Researcher: What is the target, and where does the binder sit?

Modeller: It is an iron-binding CDGSH-type zinc finger domain protein from the Terrabacteria group. The binder, a nanobody, is modelled against several strands and their neighbouring loops. All structures and binding effects here are computed predictions, not measurements.

Researcher: The target sequence is MSEPNLKSYPGSDITVMFDGGRCLHFAECVRGLPEVFDVSARPWIAPDNAAAAALAAVVERCPSGALQYTRHDGGVEETPPDPTVVTTNERGQILLHGNLTFTGPGTQPHPRYRMTLCACGRSAQRPFCDNACRST

The starting nanobody, numbered sequentially rather than by an antibody scheme, is QLQLVESGGGLVQAGGSLRLSCTASGSYRKIGWFRQGPGKEREFVASINLLFDEIYYVDSVKGRFTISRDNAKNTLYLQMNSLKSEDTAVYYCAAKSKNPYESKLHWGKGTRVTVSS

The predicted pose of the binder on its target:
């Protein structure tokens, strides 16, 4: 079951979905394709402003999984690494990239392929990071 | 291996309706319809991405075509209403398997739709 946390931004060749509750402000999307991701615009994601393959590559750099995509042009969908890659960064956040199945209490939806987990113990969205580590 | 079998094509008068079916032999994460009209390149029509519950239609069919599924029969439907002569095409079912490491698109053999005036 999916929760209606993902907002869709459709384009002709690619739809981008965004879960604002999982956004950790890594800024990969704005840096990578400012013509698509413009925080001053409404809608702030304009998928038709770049080639679908370029947009897919930028979305895949979102470590929290807040950004997801699906293609309408028959192009290659996201392929997670095998084996799963687990990375810690300078803040101690735990980044997972893989073909993931999340299990835990409740029926909470989880991001596909890319997750950032809490390492500080203070997240209100445990086990997912909510940037509580940044406020210390 | 994922196999797809289309049915439901035929001859219909303009303004009429048809329902196409696509039965899958296995699991998939994304499935949809493409079509190829006479002398034209194959074009996308509609899809369902099961990972995100996302349905998408090409603009030329919005409001006229409806995609749906019967999970018990593992069957995808395309309800085509208000058919026009430009909808004349061979309609193909296409799917991506549940395996995220397999990039290829699996295709059915197609079902012909002819819209007469």
């Amino acid at each position: 079951m999916s929760e209606p946390n993902l907002k869709s931004y459709p384009g002709s060749d690619i739809t981008v979905m965004f879960d604002g509750g999982r956004c950790l402000h890594f800024a990969e999307c704005v840096r990578g394709l400012p013509e698509v991701f413009d925080v001053s615009a409404r809608p702030w994601i304009a998928p038709d402003n770049a080639a679908a393959a370029a947009l897919a590559a930028v979305v895949e750099r979102c470590p929290s999984g807040a950004l997801q995509y699906t293609r309408h042009d028959g192009g290659v969908e996201e392929t997670p690494p095998d084996p799963t890659v687990v990375t810690t960064n300078e803040r101690g956040q735990i980044l997972l990239h893989g073909n993931l199945t999340f299990t835990g209490p409740g029926t909470q939806p989880h991001p596909r392929y890319r997750m950032t987990l809490c390492a500080c113990g203070r997240s209100a969205q445990r086990p997912f990071c909510d940037n509580a580590c940044r406020s210390t | 291996q994922l196999q797809l079998v289309e049915s439901g094509g035929g001859l219909v008068q303009a303004g009429g309706s048809l329902r196409l079916s696509c039965t899958a032999s296995g699991s998939y994460r994304k499935i949809g319809w493409f079509r190829q009209g006479p002398g034209k390149e194959r074009e996308f029509v509609a899809s369902i991405n099961l990972l995100f519950d996302e349905i998408y239609y090409v603009d030329s069919v919005k409001g006229r075509f409806t995609i749906s599924r019967d999970n018990a029969k593992n069957t995808l439907y395309l309800q085509m209403n208000s058919l026009k002569s430009e909808d004349t095409a061979v309609y193909y079912c296409a799917a991506k398997s549940k395996n995220p490491y397999e990039s290829k698109l699996h295709w059915g053999k197609g079902t012909r739709v002819t819209v007469s005036s």

True or false: the first swap, S47->G, would cost the binder some binding.

Modeller: False; binding is predicted to be retained. Neither serine nor glycine makes a lasting target contact here. The start remains the incumbent, the best design so far, on which each step builds.

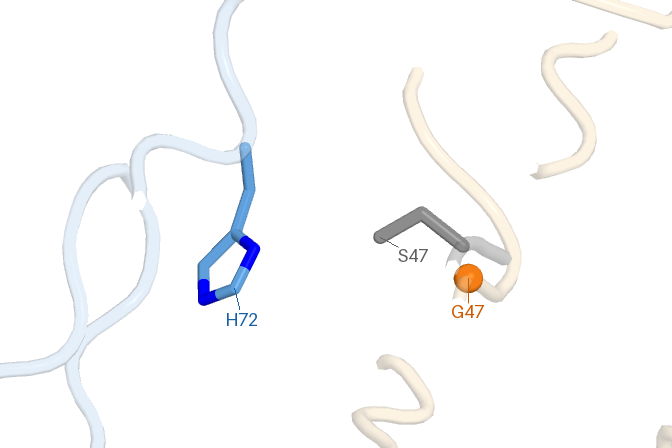
S47->G near target H72, with the old side chain gray, the new one orange and target residues blue. Here and below, any dashes link polar atoms that lie close in one sampled model; the text follows the consensus of the predictions, so the two can differ.

Researcher: What does S103->N do to the strength of the complex?

Modeller: It is predicted to strengthen it. Serine rests against target V76. Asparagine does too, and also hydrogen-bonds to target T79 and the E77 backbone, probably because its amide reaches farther along the loop. N103 is carried forward.

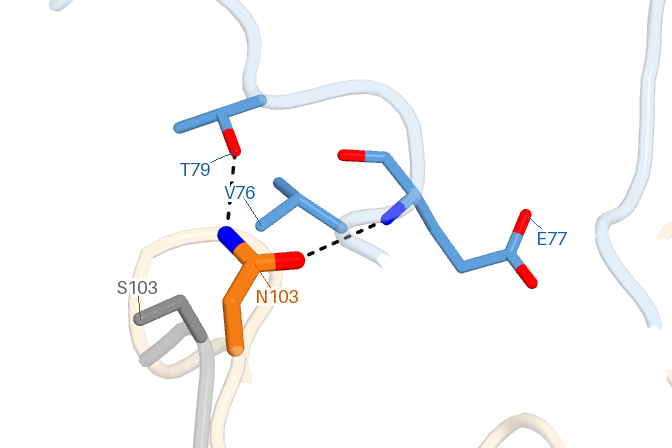
S103->N beside target V76, E77 and T79.

Researcher: Could N103->Y weaken the interaction?

Modeller: Yes, predicted binding falls sharply, so N103 stays. The variant cannot be placed reliably on the target, leaving no contacts to compare. The ring may be too bulky for the spot asparagine occupies.

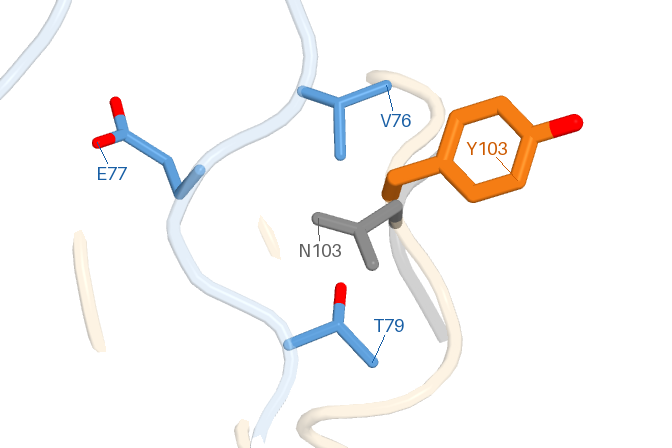
N103->Y, overlaid on the incumbent's pose, with target V76, E77 and T79.

Researcher: Would you expect L51->Q together with E54->H to destabilise the complex?

Modeller: No, it is predicted to be stabilised, and both swaps join the incumbent. Glutamine keeps leucine's packing against target R112 and adds hydrogen bonds to R112 and Y113. Histidine keeps glutamate's contact with target T15 and also reaches M17. This step alone cannot divide the credit.

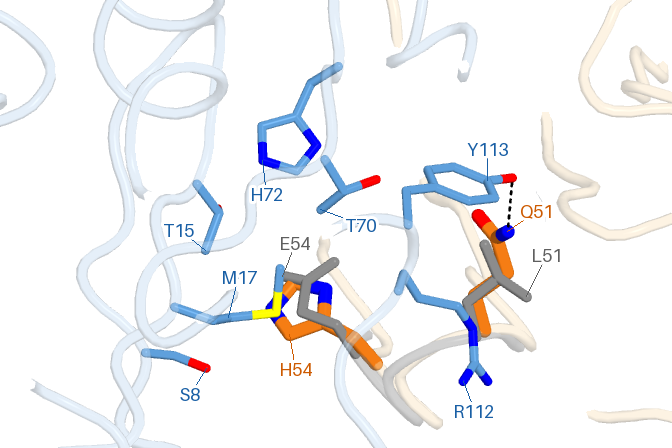
L51->Q and E54->H with target residues including T15, M17, R112 and Y113.

Researcher: Could K96->R cost the binder some of its grip?

Modeller: No, the modelled grip tightens, and R96 is kept. Lysine hydrogen-bonds to the target's G75 backbone and lies against E77. Arginine bonds to the backbones of both G74 and G75, so its broad guanidinium group may suit this glycine loop better.

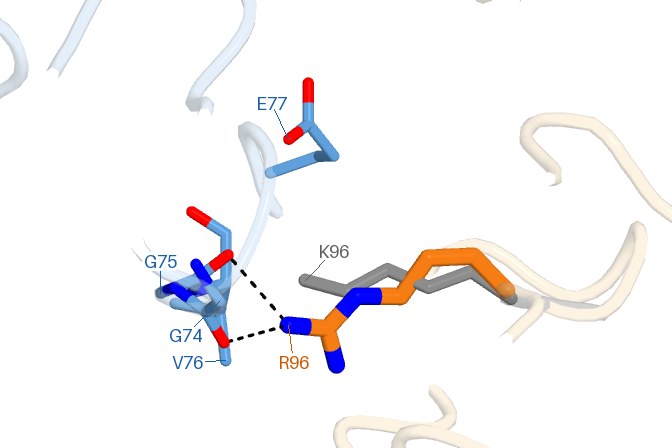
K96->R beside target G74, G75, V76 and E77.

Researcher: True or false: going back with Q51->L would cost some binding.

Modeller: False; predicted binding holds, and the incumbent keeps Q51. Leucine still leans on target R112 but lacks the hydrogen bond to Y113. That suggests the bond adds little, and that E54->H supplies most of the earlier pair's gain.

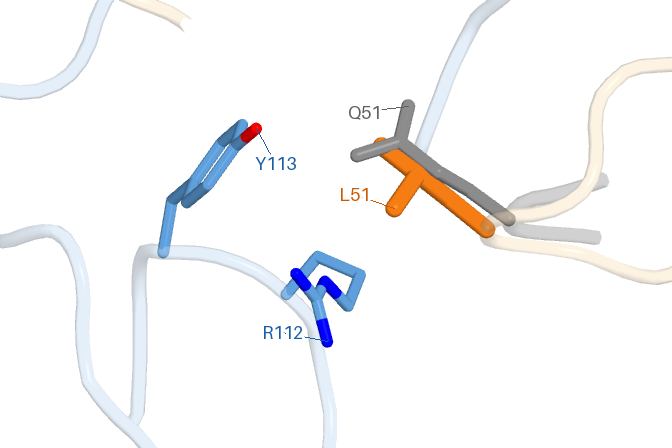
Q51->L beside target R112 and Y113.

Researcher: What do P100->I and L105->R together do to the complex?

Modeller: They weaken it in the prediction, so both are dropped. Isoleucine extends proline's contact with target P80 to N99 and Y113, and arginine settles against target G74, which leucine only grazes. Elsewhere, binder H54 loses target M17, and binder Y101 loses target N99. The interface may shift, but neither swap can be blamed alone.

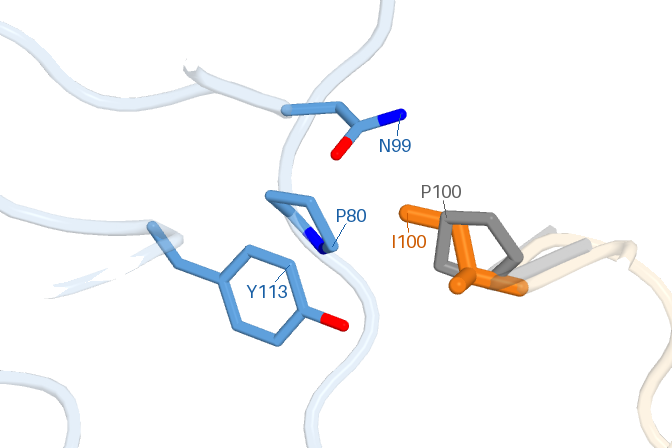
P100->I beside target P80, N99 and Y113.

Researcher: Could Y101->K weaken the interaction?

Modeller: Yes, weaker binding is expected, and Y101 stays. Tyrosine lies across target P80, D82 and N99 and hydrogen-bonds to the P81 backbone. Lysine meets only D82, forming a salt bridge that apparently cannot replace the ring's broad contact.

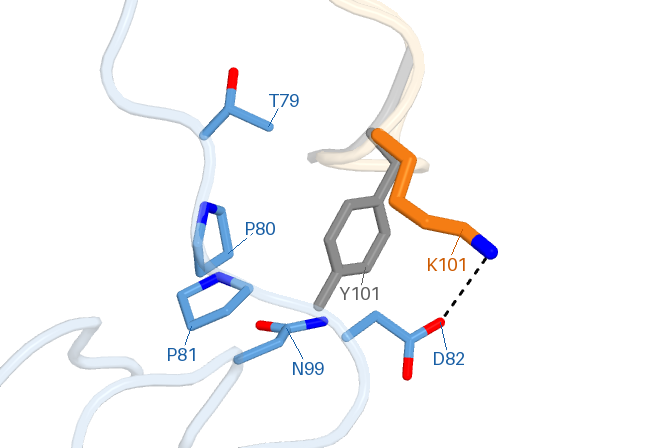
Y101->K with target T79, P80, P81, D82 and N99.

Researcher: Would you expect Q51->M to destabilise the complex?

Modeller: No, computed stability is about the same, and the incumbent stands. Like leucine, methionine keeps the contact with target R112 without bonding to Y113. Packing there seems sufficient.

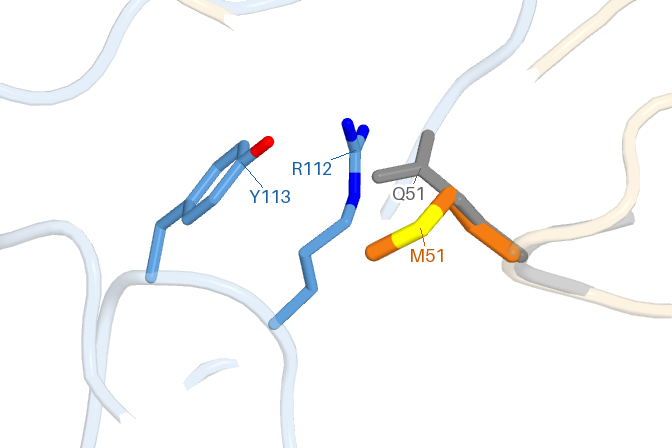
Q51->M beside target R112 and Y113.

Researcher: Could R96->H loosen the binder's grip?

Modeller: No, the predicted grip stays much as before, and R96 remains. Histidine gives up the hydrogen bond to the target's G74 backbone, keeps the one to G75, and nestles against V76 and E77. The added packing may offset the lost bond.

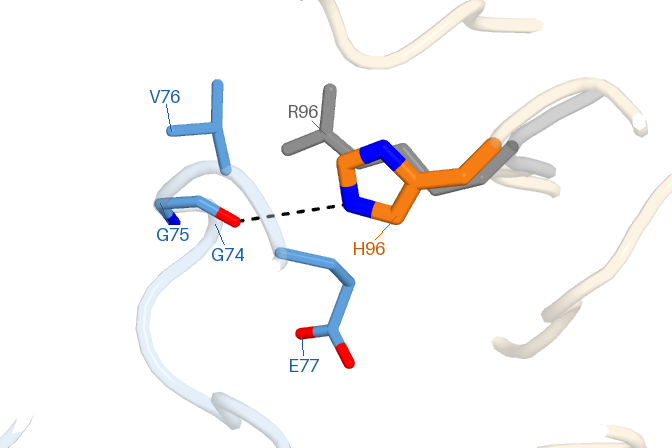
R96->H beside target G74, G75, V76 and E77.

Researcher: True or false: D53->G would cost some binding.

Modeller: True, a loss is predicted, so D53 stays. Aspartate sits near the like charge of target E3, and glycine makes no steady contact, which doesn't explain the loss. However, binder Q51 loses target R112 and Y113, and binder N103 loses target V76. Glycine's flexibility may unsettle the binder's loop.

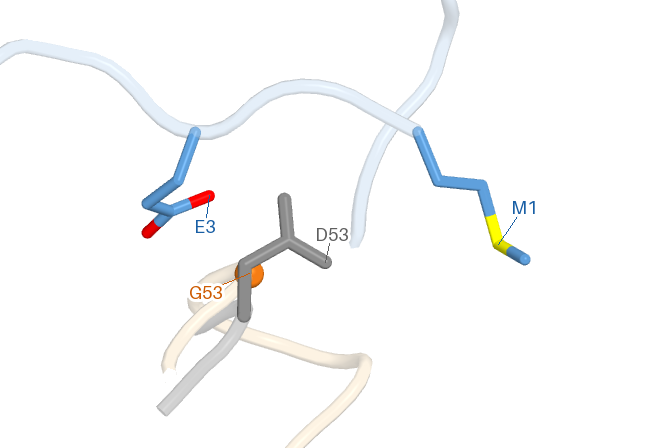
D53->G near target M1 and E3.

Researcher: What does H54->M do to the strength of the complex?

Modeller: Nothing notable in the prediction, so H54 is retained. In these models both side chains cover target T15, M17 and T70. This strand surface seems to accept either ring or chain, perhaps preferring them to glutamate's negative charge.

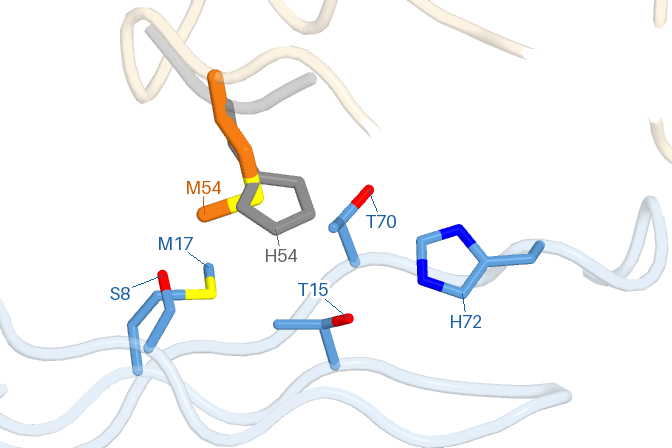
H54->M with target residues including T15, M17 and T70.

Researcher: Could Y56->N with Y101->N weaken the interaction?

Modeller: Yes, predicted binding drops steeply, and neither is kept. At binder position 56, asparagine holds target H72, adding a hydrogen bond, but loses P10 and the bond to the G11 backbone. At 101, a bond to the target's P80 backbone replaces all of tyrosine's contacts. Lost aromatic surface is a plausible cause, though each swap's share is unknown.

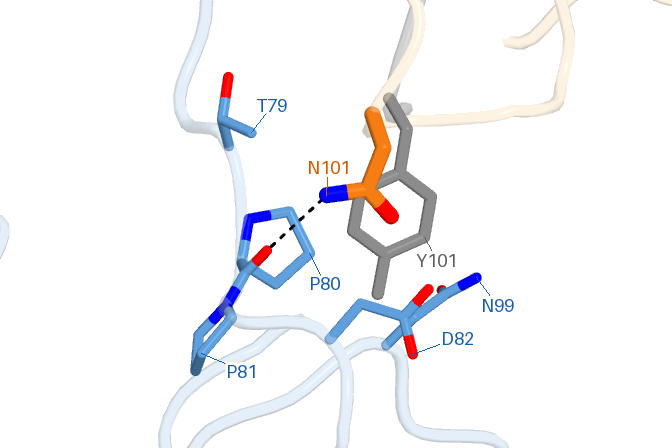
Y101->N with target T79, P80, P81, D82 and N99.

Researcher: Would you expect N103->Y, now on the present incumbent, to destabilise the complex?

Modeller: Yes, it is predicted to be less stable, though the drop is smaller than before. N103 stays. Here asparagine and tyrosine each touch only target V76, while binder Q51 loses its bond to target Y113. That bond seems dispensable, so the contacts don't explain the result.

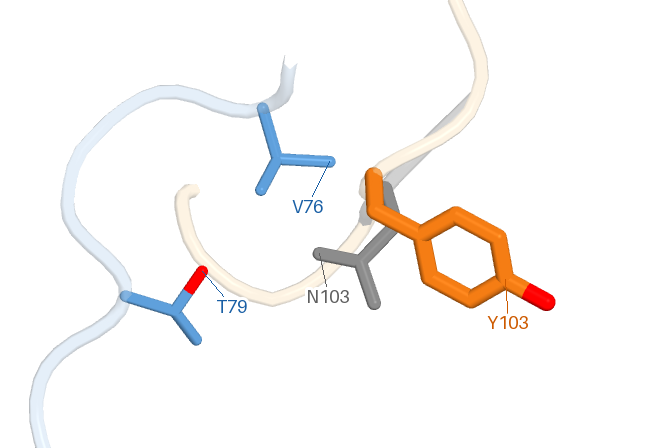
N103->Y beside target V76 and T79.

Researcher: Could R96->G cost the binder some of its grip?

Modeller: Yes, the modelled grip loosens, and R96 is kept. Glycine has no side chain to reach the target's G74 and G75 backbones, and binder Q51 and H54 also lose contacts. Binder R29 picks up target E77 and Y113, apparently without making up the difference.

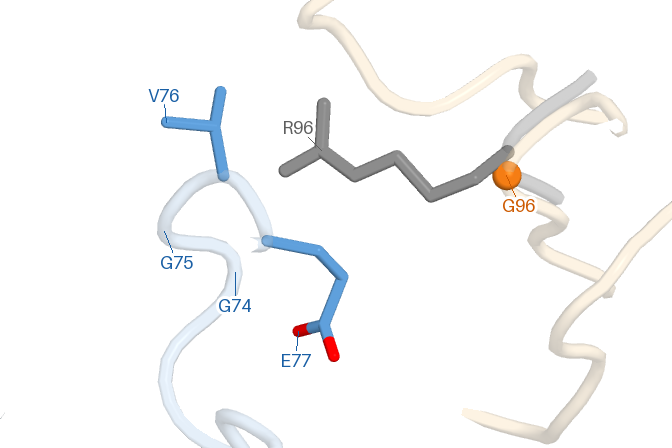
R96->G beside target G74, G75, V76 and E77.

Researcher: True or false: F52->H would cost some binding.

Modeller: True, predicted binding falls, and F52 stays. Phenylalanine sits among target L6, M17, Q68 and R112. Histidine keeps M17 and Q68, hydrogen-bonding to the latter, but lets go of L6 and R112. This patch probably favors a larger, nonpolar ring.

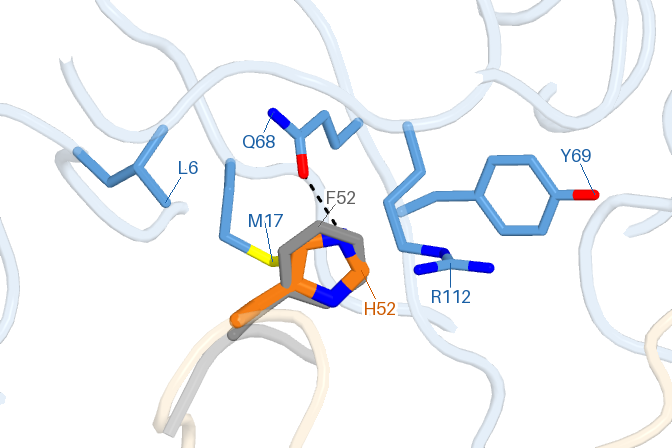
F52->H with target L6, M17, Q68, Y69 and R112.

Researcher: Which design comes out best overall?

Modeller: The one carrying L51->Q, E54->H, K96->R and S103->N. It is predicted to bind far better than the start, with moderate confidence in its modelled interface. Its sequence is QLQLVESGGGLVQAGGSLRLSCTASGSYRKIGWFRQGPGKEREFVASINLQFDHIYYVDSVKGRFTISRDNAKNTLYLQMNSLKSEDTAVYYCAARSKNPYENKLHWGKGTRVTVSS

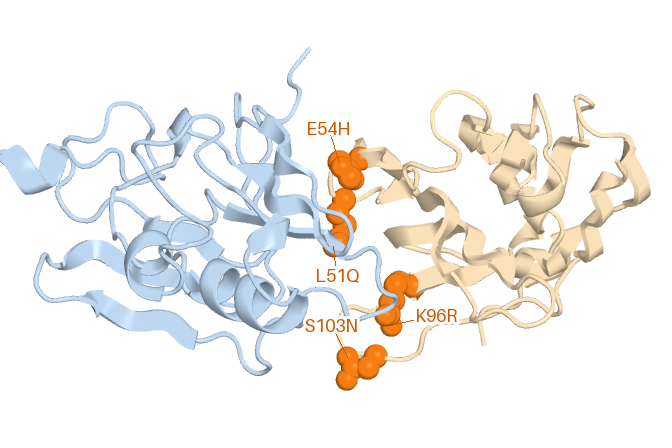
The whole final complex, with the target pale blue, the binder pale orange and side chains that differ from the start as orange spheres.

Researcher: What does this target want from a binder?

Modeller: The predictions favor aromatic rings at binder 52, against target L6 and M17, and at binder 101, across target P80, D82 and N99. Binder Y56 may belong with them, though it is never swapped alone. They also favor arginine or histidine at binder 96 for the target's glycine loop, asparagine at 103 beside target V76, and histidine or methionine at 54 over the strands. Position 51 accepts glutamine, leucine or methionine against target R112. Binder K30, F44 and N49 contact the target around T70, H72 and E77, but their importance is untested.

The predictions disfavor tyrosine at 103, glycine at 53 or 96, the pairing of I100 with R105, and trading broad aromatic packing for an isolated hydrogen bond or salt bridge.